Student: The target is a DUF3194 domain-containing protein from Thermofilaceae: MSRPYFDGVVDLVLQYILKRVEEELPHDPSLQVAVSISMGEDWPYEFSIEVQLDSRVYDRERLEKTVNKIIEEAVKIAEKALREKGLAPLP

The starting nanobody, numbered sequentially along its chain, is: QVQLVESGGGLVQPGGSLRLSCAASGFTISSVDMAWFRQAPGKEREGVSWLSSASGSPTYVDSVKDRFTISRHNANNTVYLQMNMLKPEDTAIYYCAAIEYRQTTQKATRKAYWGQGTQVTVSS

Structure prediction before any mutation:
């Protein structure tokens, strides 16, 4: 009951991912983006972030490199947000 | 199967020392972050120390800094918490945790594994 609700962190991470995908892969109306985020409500706040991209413009190697980079960034964003709320273990 | 078993707790006088052990099986401790947490009666569980697998750098909550030392001994797959200059406020159940990050090309996960805890009591 007294634990904070995490929809704010999930939304923050989602918006970050979507922004970074557009920055890295601009101007592609064929781009399909699927993002799945789950986050535990108890410390140490387990989470899972999954991103899938499909494009008729960018090849698979470019898509995979982009996803790999953005997921690494998103993990750091998630940990920072949880730490700021006092919800993560020590850095 | 992943398992963490803490030991080394006990009763000690203020100013004394204890060394806690966390024996791991089912994974290699050098490949994950390792941490110690504690929970005092009537309080929420709090982080005590964290050992990053990437940097090897330890961190500590301020209240134990310079008194506690976390270390990793890969040969016996065990993490230690050396606790010196113990105070009554250090009284708690101490838990070992392993935090595993995995990343594939499309997915990252952060998973935690916990031991069952070992009691430390600091009292006259």
């Amino acid at each position: 009951m007294s634990r904070p609700y995490f929809d704010g962190v999930v939304d923050l991470v989602l918006q970050y991912i979507l922004k970074r995908v557009e920055e890295e892969l601009p101007h592609d109306p064929s781009l399909q983006v699927a993002v799945s985020i789950s986050m535990g409500e108890d410390w140490p706040y387990e989470f899972s972030i999954e991103v899938q991209l499909d494009s008729r413009v960018y090849d698979r190697e470019r898509l995979e490199k982009t996803v790999n980079k953005i997921i690494e960034e998103a993990v750091k964003i998630a940990e920072k947000a949880l730490r700021e709320k006092g919800l993560a273990p020590l850095p | 199967q992943v398992q963490l078993v803490e030991s080394g707790g006990g009763l000690v006088q203020p100013g004394g020392s204890l060394r806690l052990s966390c024996a791991a099986s089912g994974f290699t401790i050098s490949s994950v972050d390792m941490a110690w947490f504690r929970q005092a009666p009537g309080k929420e569980r709090e982080g005590v120390s964290w050992l990053s697998s990437a940097s090897g750098s330890p961190t500590y909550v301020d209240s134990v800094k310079d008194r506690f030392t976390i270390s990793r001994h890969n040969a016996n797959n065990t993490v230690y918490l050396q606790m010196n200059m113990l105070k009554p406020e250090d009284t708690a159940i101490y838990y070992c945790a392993a935090i595993e990050y995995r990343q594939t090309t499309q997915k990252a996960t952060r998973k935690a594994y916990w031991g069952q805890g070992t009691q430390v009591t600091v009292s006259s």

Tutor: All structures and binding outcomes here are computational predictions, not measurements.

Student: How do the binder edits Q to L at position 106 and A to N at position 108 affect binding?

Tutor: Unfavourably: predicted binding suffers, and the start remains the baseline. Binder Q106 and A108 pair backbone to backbone with target strand residues V51 and I49. The edits may disturb that pairing, but this design cannot be placed reliably.

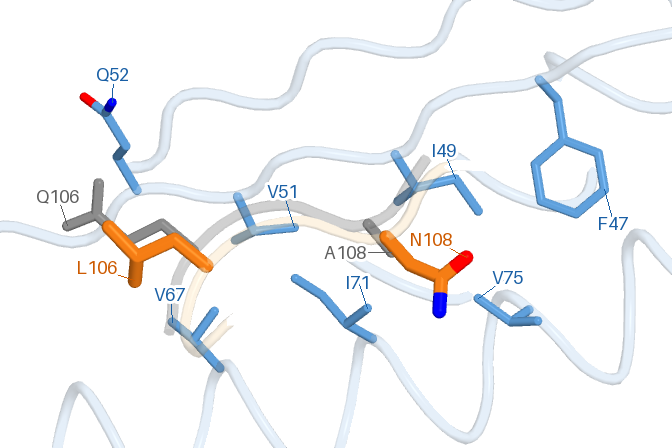
Q to L at position 106 and A to N at position 108 near target I49 and V51, with old side chains gray, new ones orange and target residues blue. Here and below, any dashes link polar atoms that lie close in one sampled model; the discussion ignores those that don't recur across predictions.

Student: Is a design with W to Q at position 50 and R to G at position 110 worse than the baseline?

Tutor: Yes, it is predicted to be far worse, with no dependable pose. Binder W50 rests against target L90 and P91, while R110 hydrogen-bonds to the backbone of target P44 and F47. Losing either large side chain could be responsible.

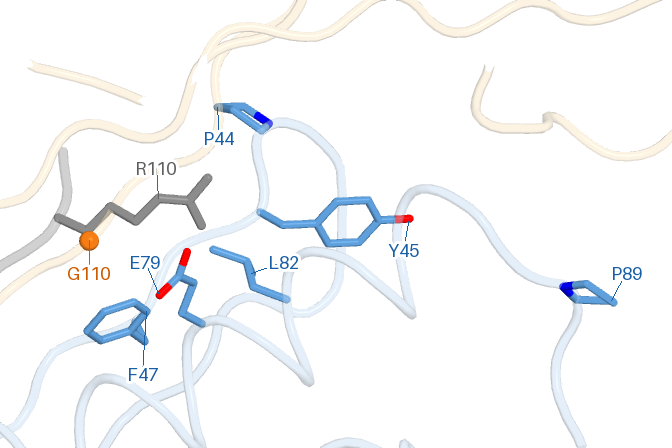
R to G at position 110, with target P44, F47 and P89.

Student: Should I expect Y to H at position 101 and T to G at position 104 to change binding?

Tutor: Yes, for the better in the prediction, so this becomes the baseline. Binder H101 keeps tyrosine's hydrogen bond to target E79 but loses its packing against V75 and E79. Position 104 only grazes target N68 either way. These contacts don't explain the gain.

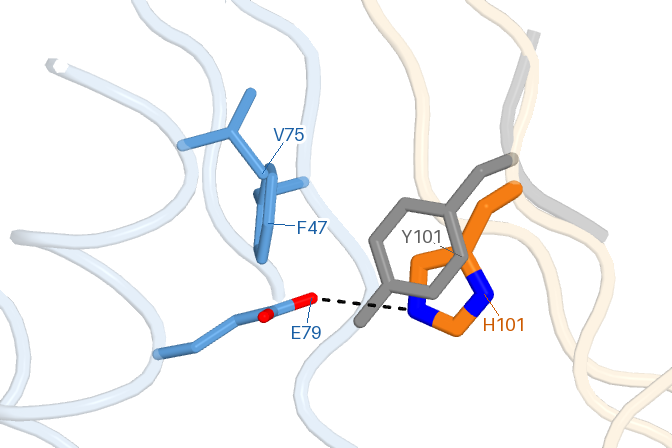
Y to H at position 101, with target V75 and E79.

Student: Characterise the effect of P to T at position 58, Q to I at position 103, T to R at position 105 and R to W at position 110.

Tutor: Very unfavourable: predicted binding suffers greatly, and the pose is uncertain. Isoleucine cannot reproduce binder Q103's side-chain hydrogen bonding to target N68, and tryptophan may not fit R110's place beside target F47. Binder positions 58 and 105 have little contact to lose.

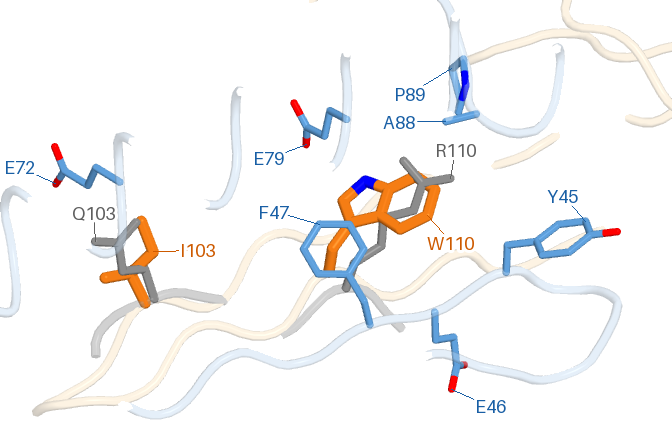
R to W at position 110 and Q to I at position 103, with target F47 and E72.

Student: Is binding worse with A to V at position 97, Q to L at position 106, R to D at position 110 and K to P at position 111?

Tutor: Yes, far worse as modelled, with no trustworthy placement. Aspartate reverses the charge at binder 110 near an acidic target surface, and proline next door might distort the backbone pairing with target F47.

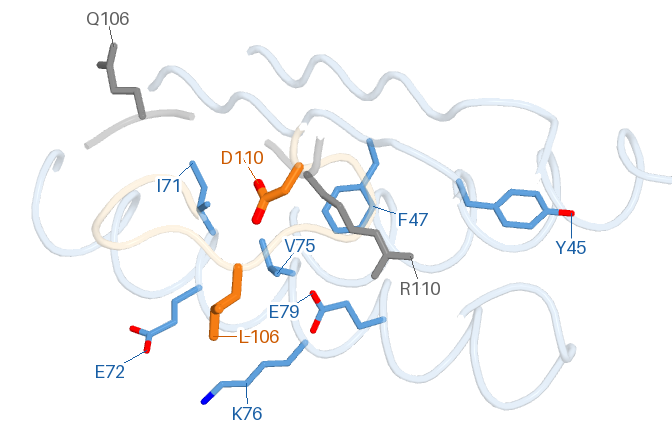
Q to L at position 106 and R to D at position 110, laid onto the earlier pose near target F47 and E79.

Student: Would A to V at position 97, Q to E at position 106, R to N at position 110 and K to R at position 111 leave binding intact?

Tutor: They change predicted binding for the worse. Binder E106 and N110 keep the strand pairing, and V97 reaches target P44. However, R110's hydrogen bond to the target P44 backbone disappears, perhaps because asparagine is too short.

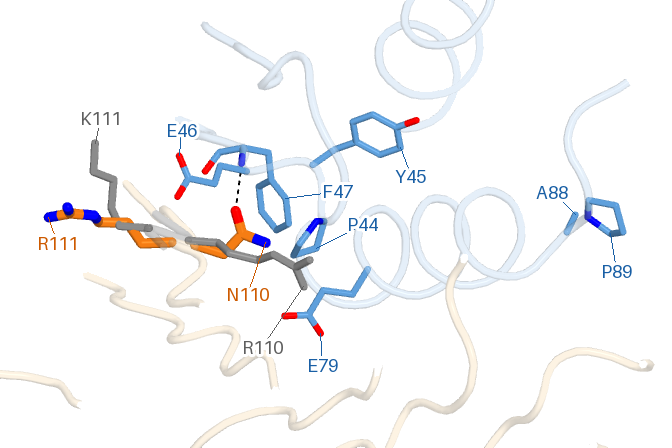
R to N at position 110 and K to R at position 111, with target P44, E46 and F47.

Student: What is the effect of T to S at position 59 and A to F at position 97?

Tutor: Favourable: predicted binding improves, giving a new baseline. Binder F97 meets target W43, where alanine makes no lasting contact. That aromatic packing plausibly outweighs position 59 letting go of target L90 and P91.

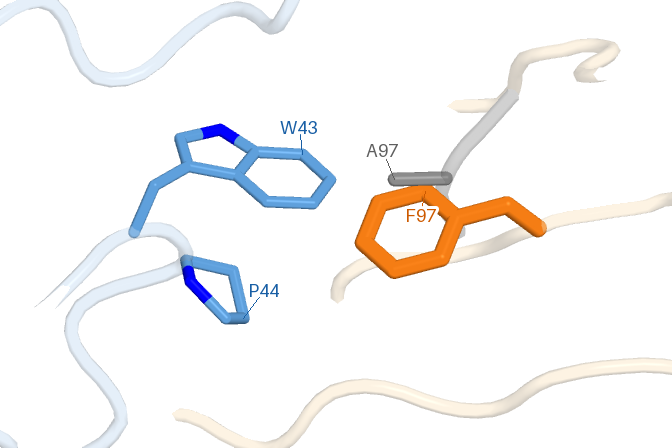
A to F at position 97, with target W43 and P44.

Student: Is a design with S to T at position 59 and K to R at position 111 worse?

Tutor: Yes, much worse in the prediction. Neither new residue holds onto the target, yet the binder shifts, separating its F97 from target W43 and breaking its Q103's hydrogen bonding to target N68. The edited residues' own contacts don't explain why.

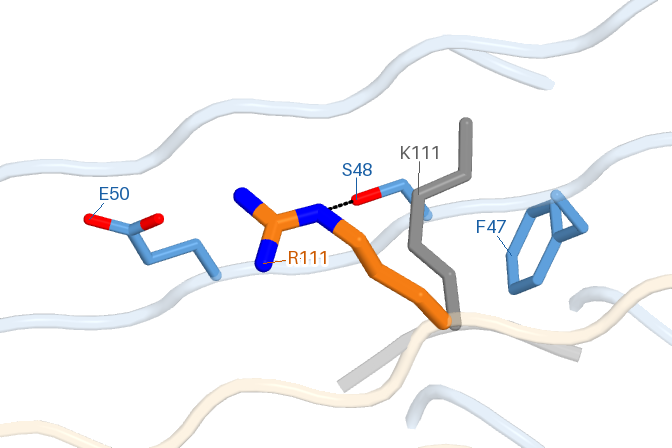
K to R at position 111 near target S48 and E50, with the old binder laid onto the new pose.

Student: Should I expect a change from S to D at position 52, S to T at position 59, I to W at position 99 and H to Y at position 101?

Tutor: Yes, a predicted change for the better, and this becomes the baseline. Where isoleucine only brushes target P44, binder W99 lies against P44, E46, P89 and L90, suggesting that its broad ring bridges these loops. Binder Y101 trades the bond to target E79 for packing against V75, and binder W50 gains a hydrogen bond to the target P89 backbone. Binder D52 and T59 make little or no contact, though no edit is isolated.

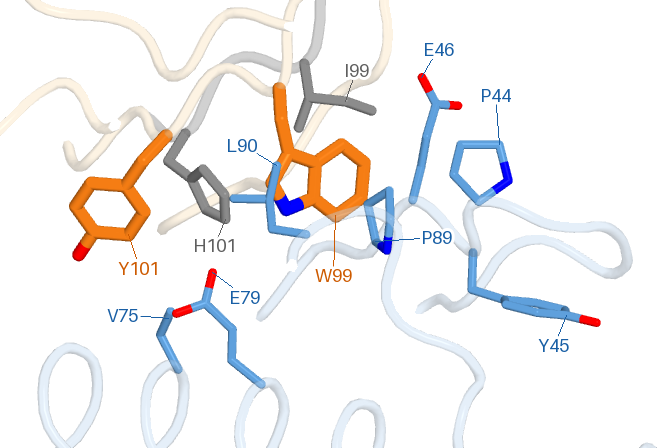
I to W at position 99 and H to Y at position 101, with target P44, V75, P89 and L90.

Student: Characterise Y to W at position 101 with G to N at position 104.

Tutor: Strongly unfavourable for predicted binding. Binder W101 reaches target F47, I49, V75 and A78 and bonds to E79, while N104 only skims target N68. But binder W99 leaves target L90, and binder D33 approaches the like-charged target E79. The larger ring may gain locally at the expense of the overall fit.

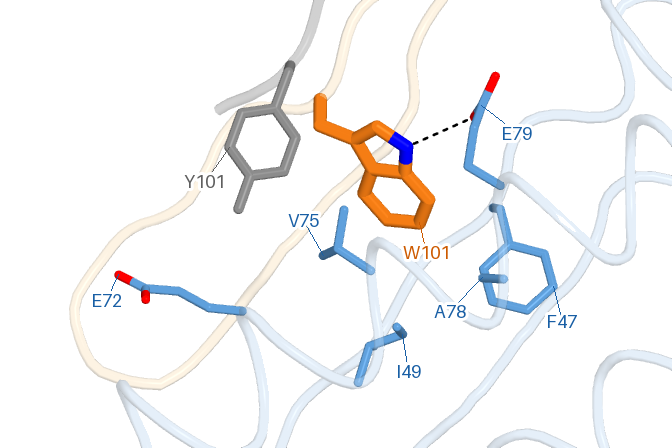
Y to W at position 101, with target F47, V75 and E79.

Student: Is K to I at position 107 with R to I at position 110 worse than the baseline?

Tutor: Yes, far worse by prediction. Binder I107 still touches target E50, and I110 keeps the backbone pairing with target F47. But arginine's salt bridge to target E79, present in this baseline, vanishes and the pose moves. Hydrophobic contact seems a poor substitute for that charge.

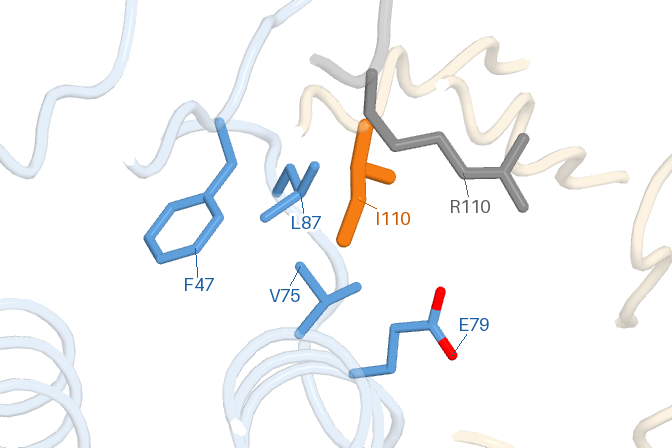
R to I at position 110, with target F47, V75 and E79.

Student: Does binding stay intact with Y to W at position 101, K to G at position 107, T to K at position 109 and K to G at position 111?

Tutor: No, it is expected to become much worse. Binder W101 again gains contacts while W99 loses target L90. Binder positions 107 and 109 also loosen from target E50 and S48, and the glycines may make the pairing strand too flexible.

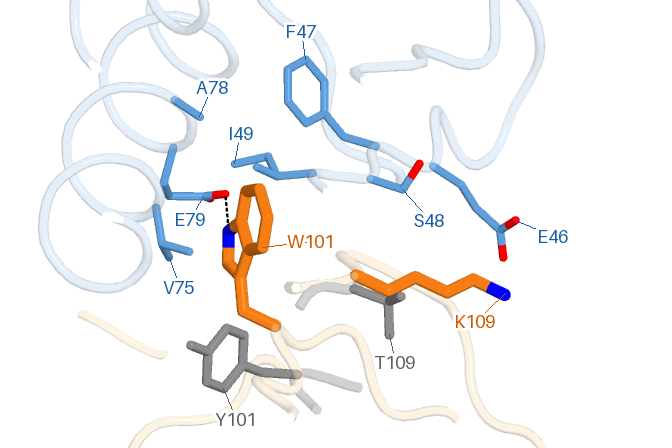
Y to W at position 101 and T to K at position 109, with target S48, V75 and E79.

Student: How would you characterise F to A at position 97, W to I at position 99, T to R at position 105 and T to S at position 109?

Tutor: Unfavourable: modelled binding suffers. The binder repositions, with A97 touching target W43 and I99 retaining only target P44. Both lose target P89, probably because smaller side chains cannot span the loops. Binder S109 keeps target S48, and R105 stays peripheral.

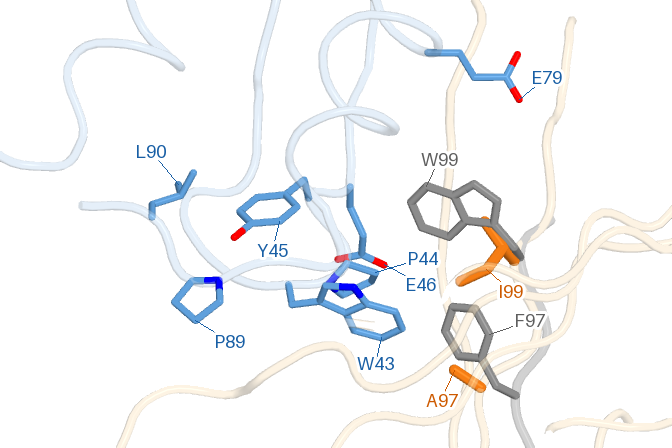
W to I at position 99 and F to A at position 97, with target W43, P44 and P89.

Student: Is binding worse with W to T at position 99, K to E at position 107, T to I at position 109 and K to R at position 111?

Tutor: Yes, it is computed to be far worse. Binder T99 keeps none of tryptophan's loop contacts, and E107 puts a negative charge beside target E50. Lost packing and repulsion could both contribute.

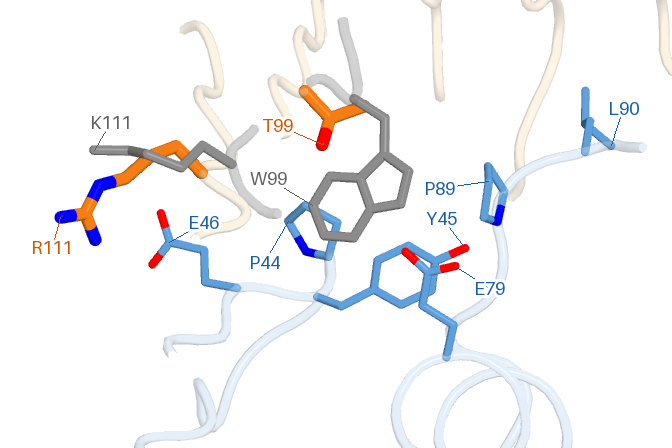
W to T at position 99 and K to R at position 111, with target P44, E46 and P89.

Student: Should F to I at position 97 and Y to F at position 101 leave binding intact or change it?

Tutor: Change it, greatly for the worse in the prediction. Binder I97 touches target W43 and P44 but loses P89, while F101 still meets target V75. Binder W99 also loses target E46 and L90, so the cost may spread through neighbours. Either edit could be responsible.

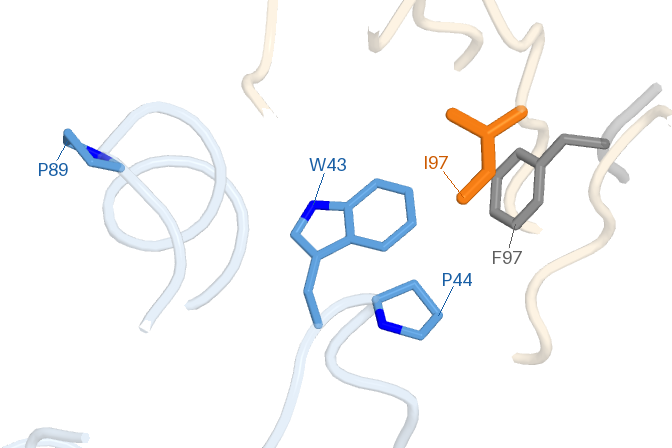
F to I at position 97, with target W43, P44 and P89.

Student: What effect do W to I at position 99 and T to R at position 105 have?

Tutor: An unfavourable one: predicted binding weakens. Of tryptophan's contacts, binder I99 keeps only target P89, while position 105 remains marginal. That points again to the large ring.

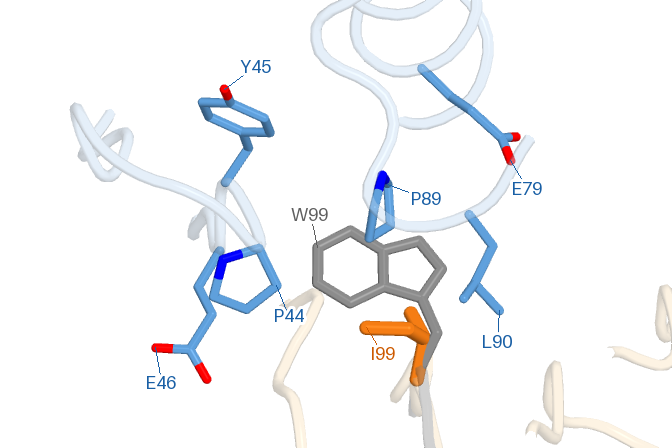
W to I at position 99, with target P44, P89 and L90.

Student: Is G to T at position 104 with Q to I at position 106 worse than the baseline?

Tutor: No, their predicted binding is comparable, and the baseline stays. Binder I106 exchanges target V67 and N68 for E50 and Q52 but keeps the backbone bond to V51, which may matter more than the side chain. Position 104 still just grazes target N68.

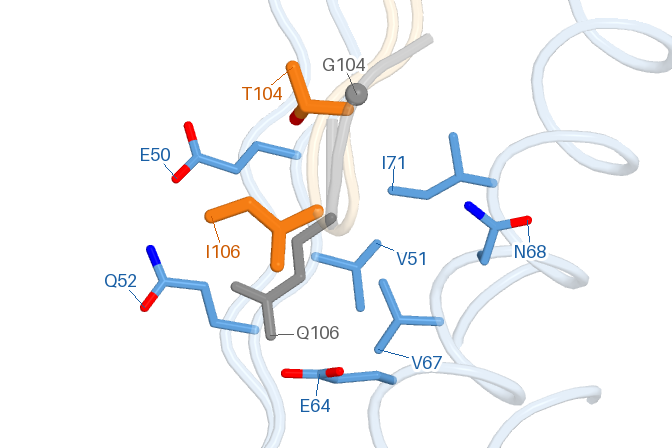
Q to I at position 106 and G to T at position 104, with target E50, V51, Q52 and N68.

Student: Should I expect Q to Y at position 103 and A to M at position 108 to change binding?

Tutor: Yes, for the worse as modelled. Binder M108 keeps its backbone bond to target I49 and adds packing against E72 and V75. However, binder Y103 loses glutamine's bond to target N68, and binder W99 and A112 come away from target P44. Those losses apparently dominate.

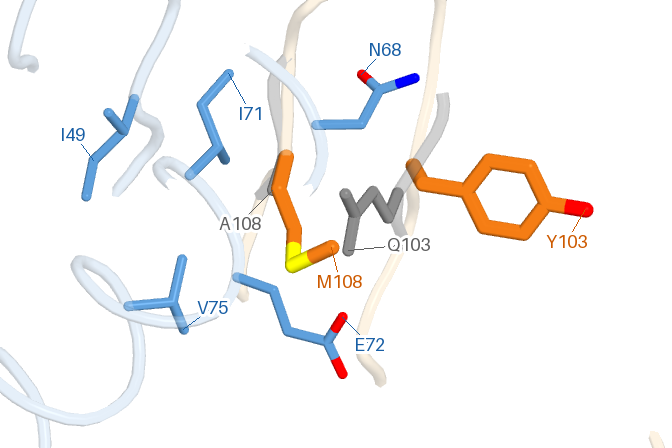
A to M at position 108 and Q to Y at position 103, with target I49, N68 and V75.

Student: Characterise G to Y at position 104 with R to F at position 110.

Tutor: Very unfavourable: predicted binding falls sharply. Binder F110 loses the salt bridge to target E79 and pairs with target I49 instead of F47, suggesting that the strand slips as the pose moves. Binder Y104 finds no stable partner.

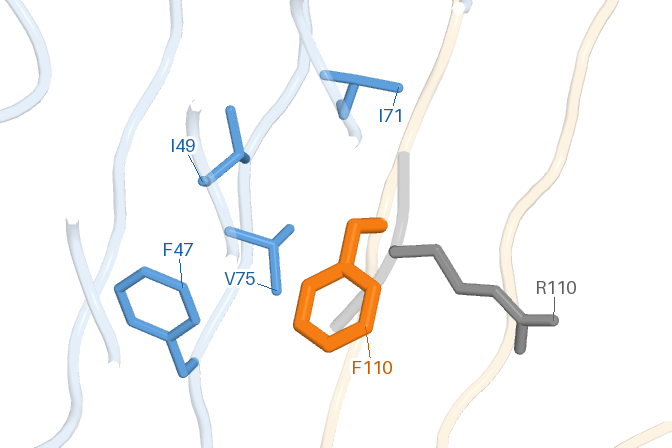
R to F at position 110 near target F47 and I49, with the old binder laid onto the new pose.

Student: Which design is best overall?

Tutor: The current baseline, which has a confidently modelled interface and is predicted to bind far better than the start. It carries S to D at position 52, A to F at position 97, I to W at position 99 and T to G at position 104. Positions 59 and 101 are back to their starting residues.

Its sequence is: QVQLVESGGGLVQPGGSLRLSCAASGFTISSVDMAWFRQAPGKEREGVSWLDSASGSPTYVDSVKDRFTISRHNANNTVYLQMNMLKPEDTAIYYCFAWEYRQGTQKATRKAYWGQGTQVTVSS

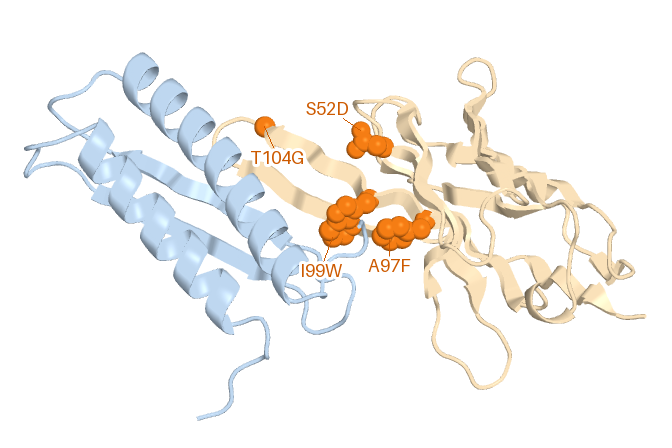
The whole final complex, with the target pale blue, the binder pale orange and side chains that differ from the start as orange spheres.

Student: What does this target want from a binder?

Tutor: The predictions favour a CDR3 strand whose positions 106, 108 and 110 pair with the backbone of target V51, I49 and F47. Binder 110 does best as arginine, able to reach target E79, and 107 as lysine beside target E50. Binder 106 can accept isoleucine, while small A108 and hydrogen-bonding Q103 are worth keeping.

They also favour aromatic binder residues, F97 and W99 supported by W50, against the target loops around P44 and P89, with binder Y101 against target V75. They disfavour replacing binder R110, shrinking 97 or 99, an acid at 107 and tryptophan at 101, whose extra contacts accompany losses elsewhere. Because the edits come in groups, each single-position preference remains an inference.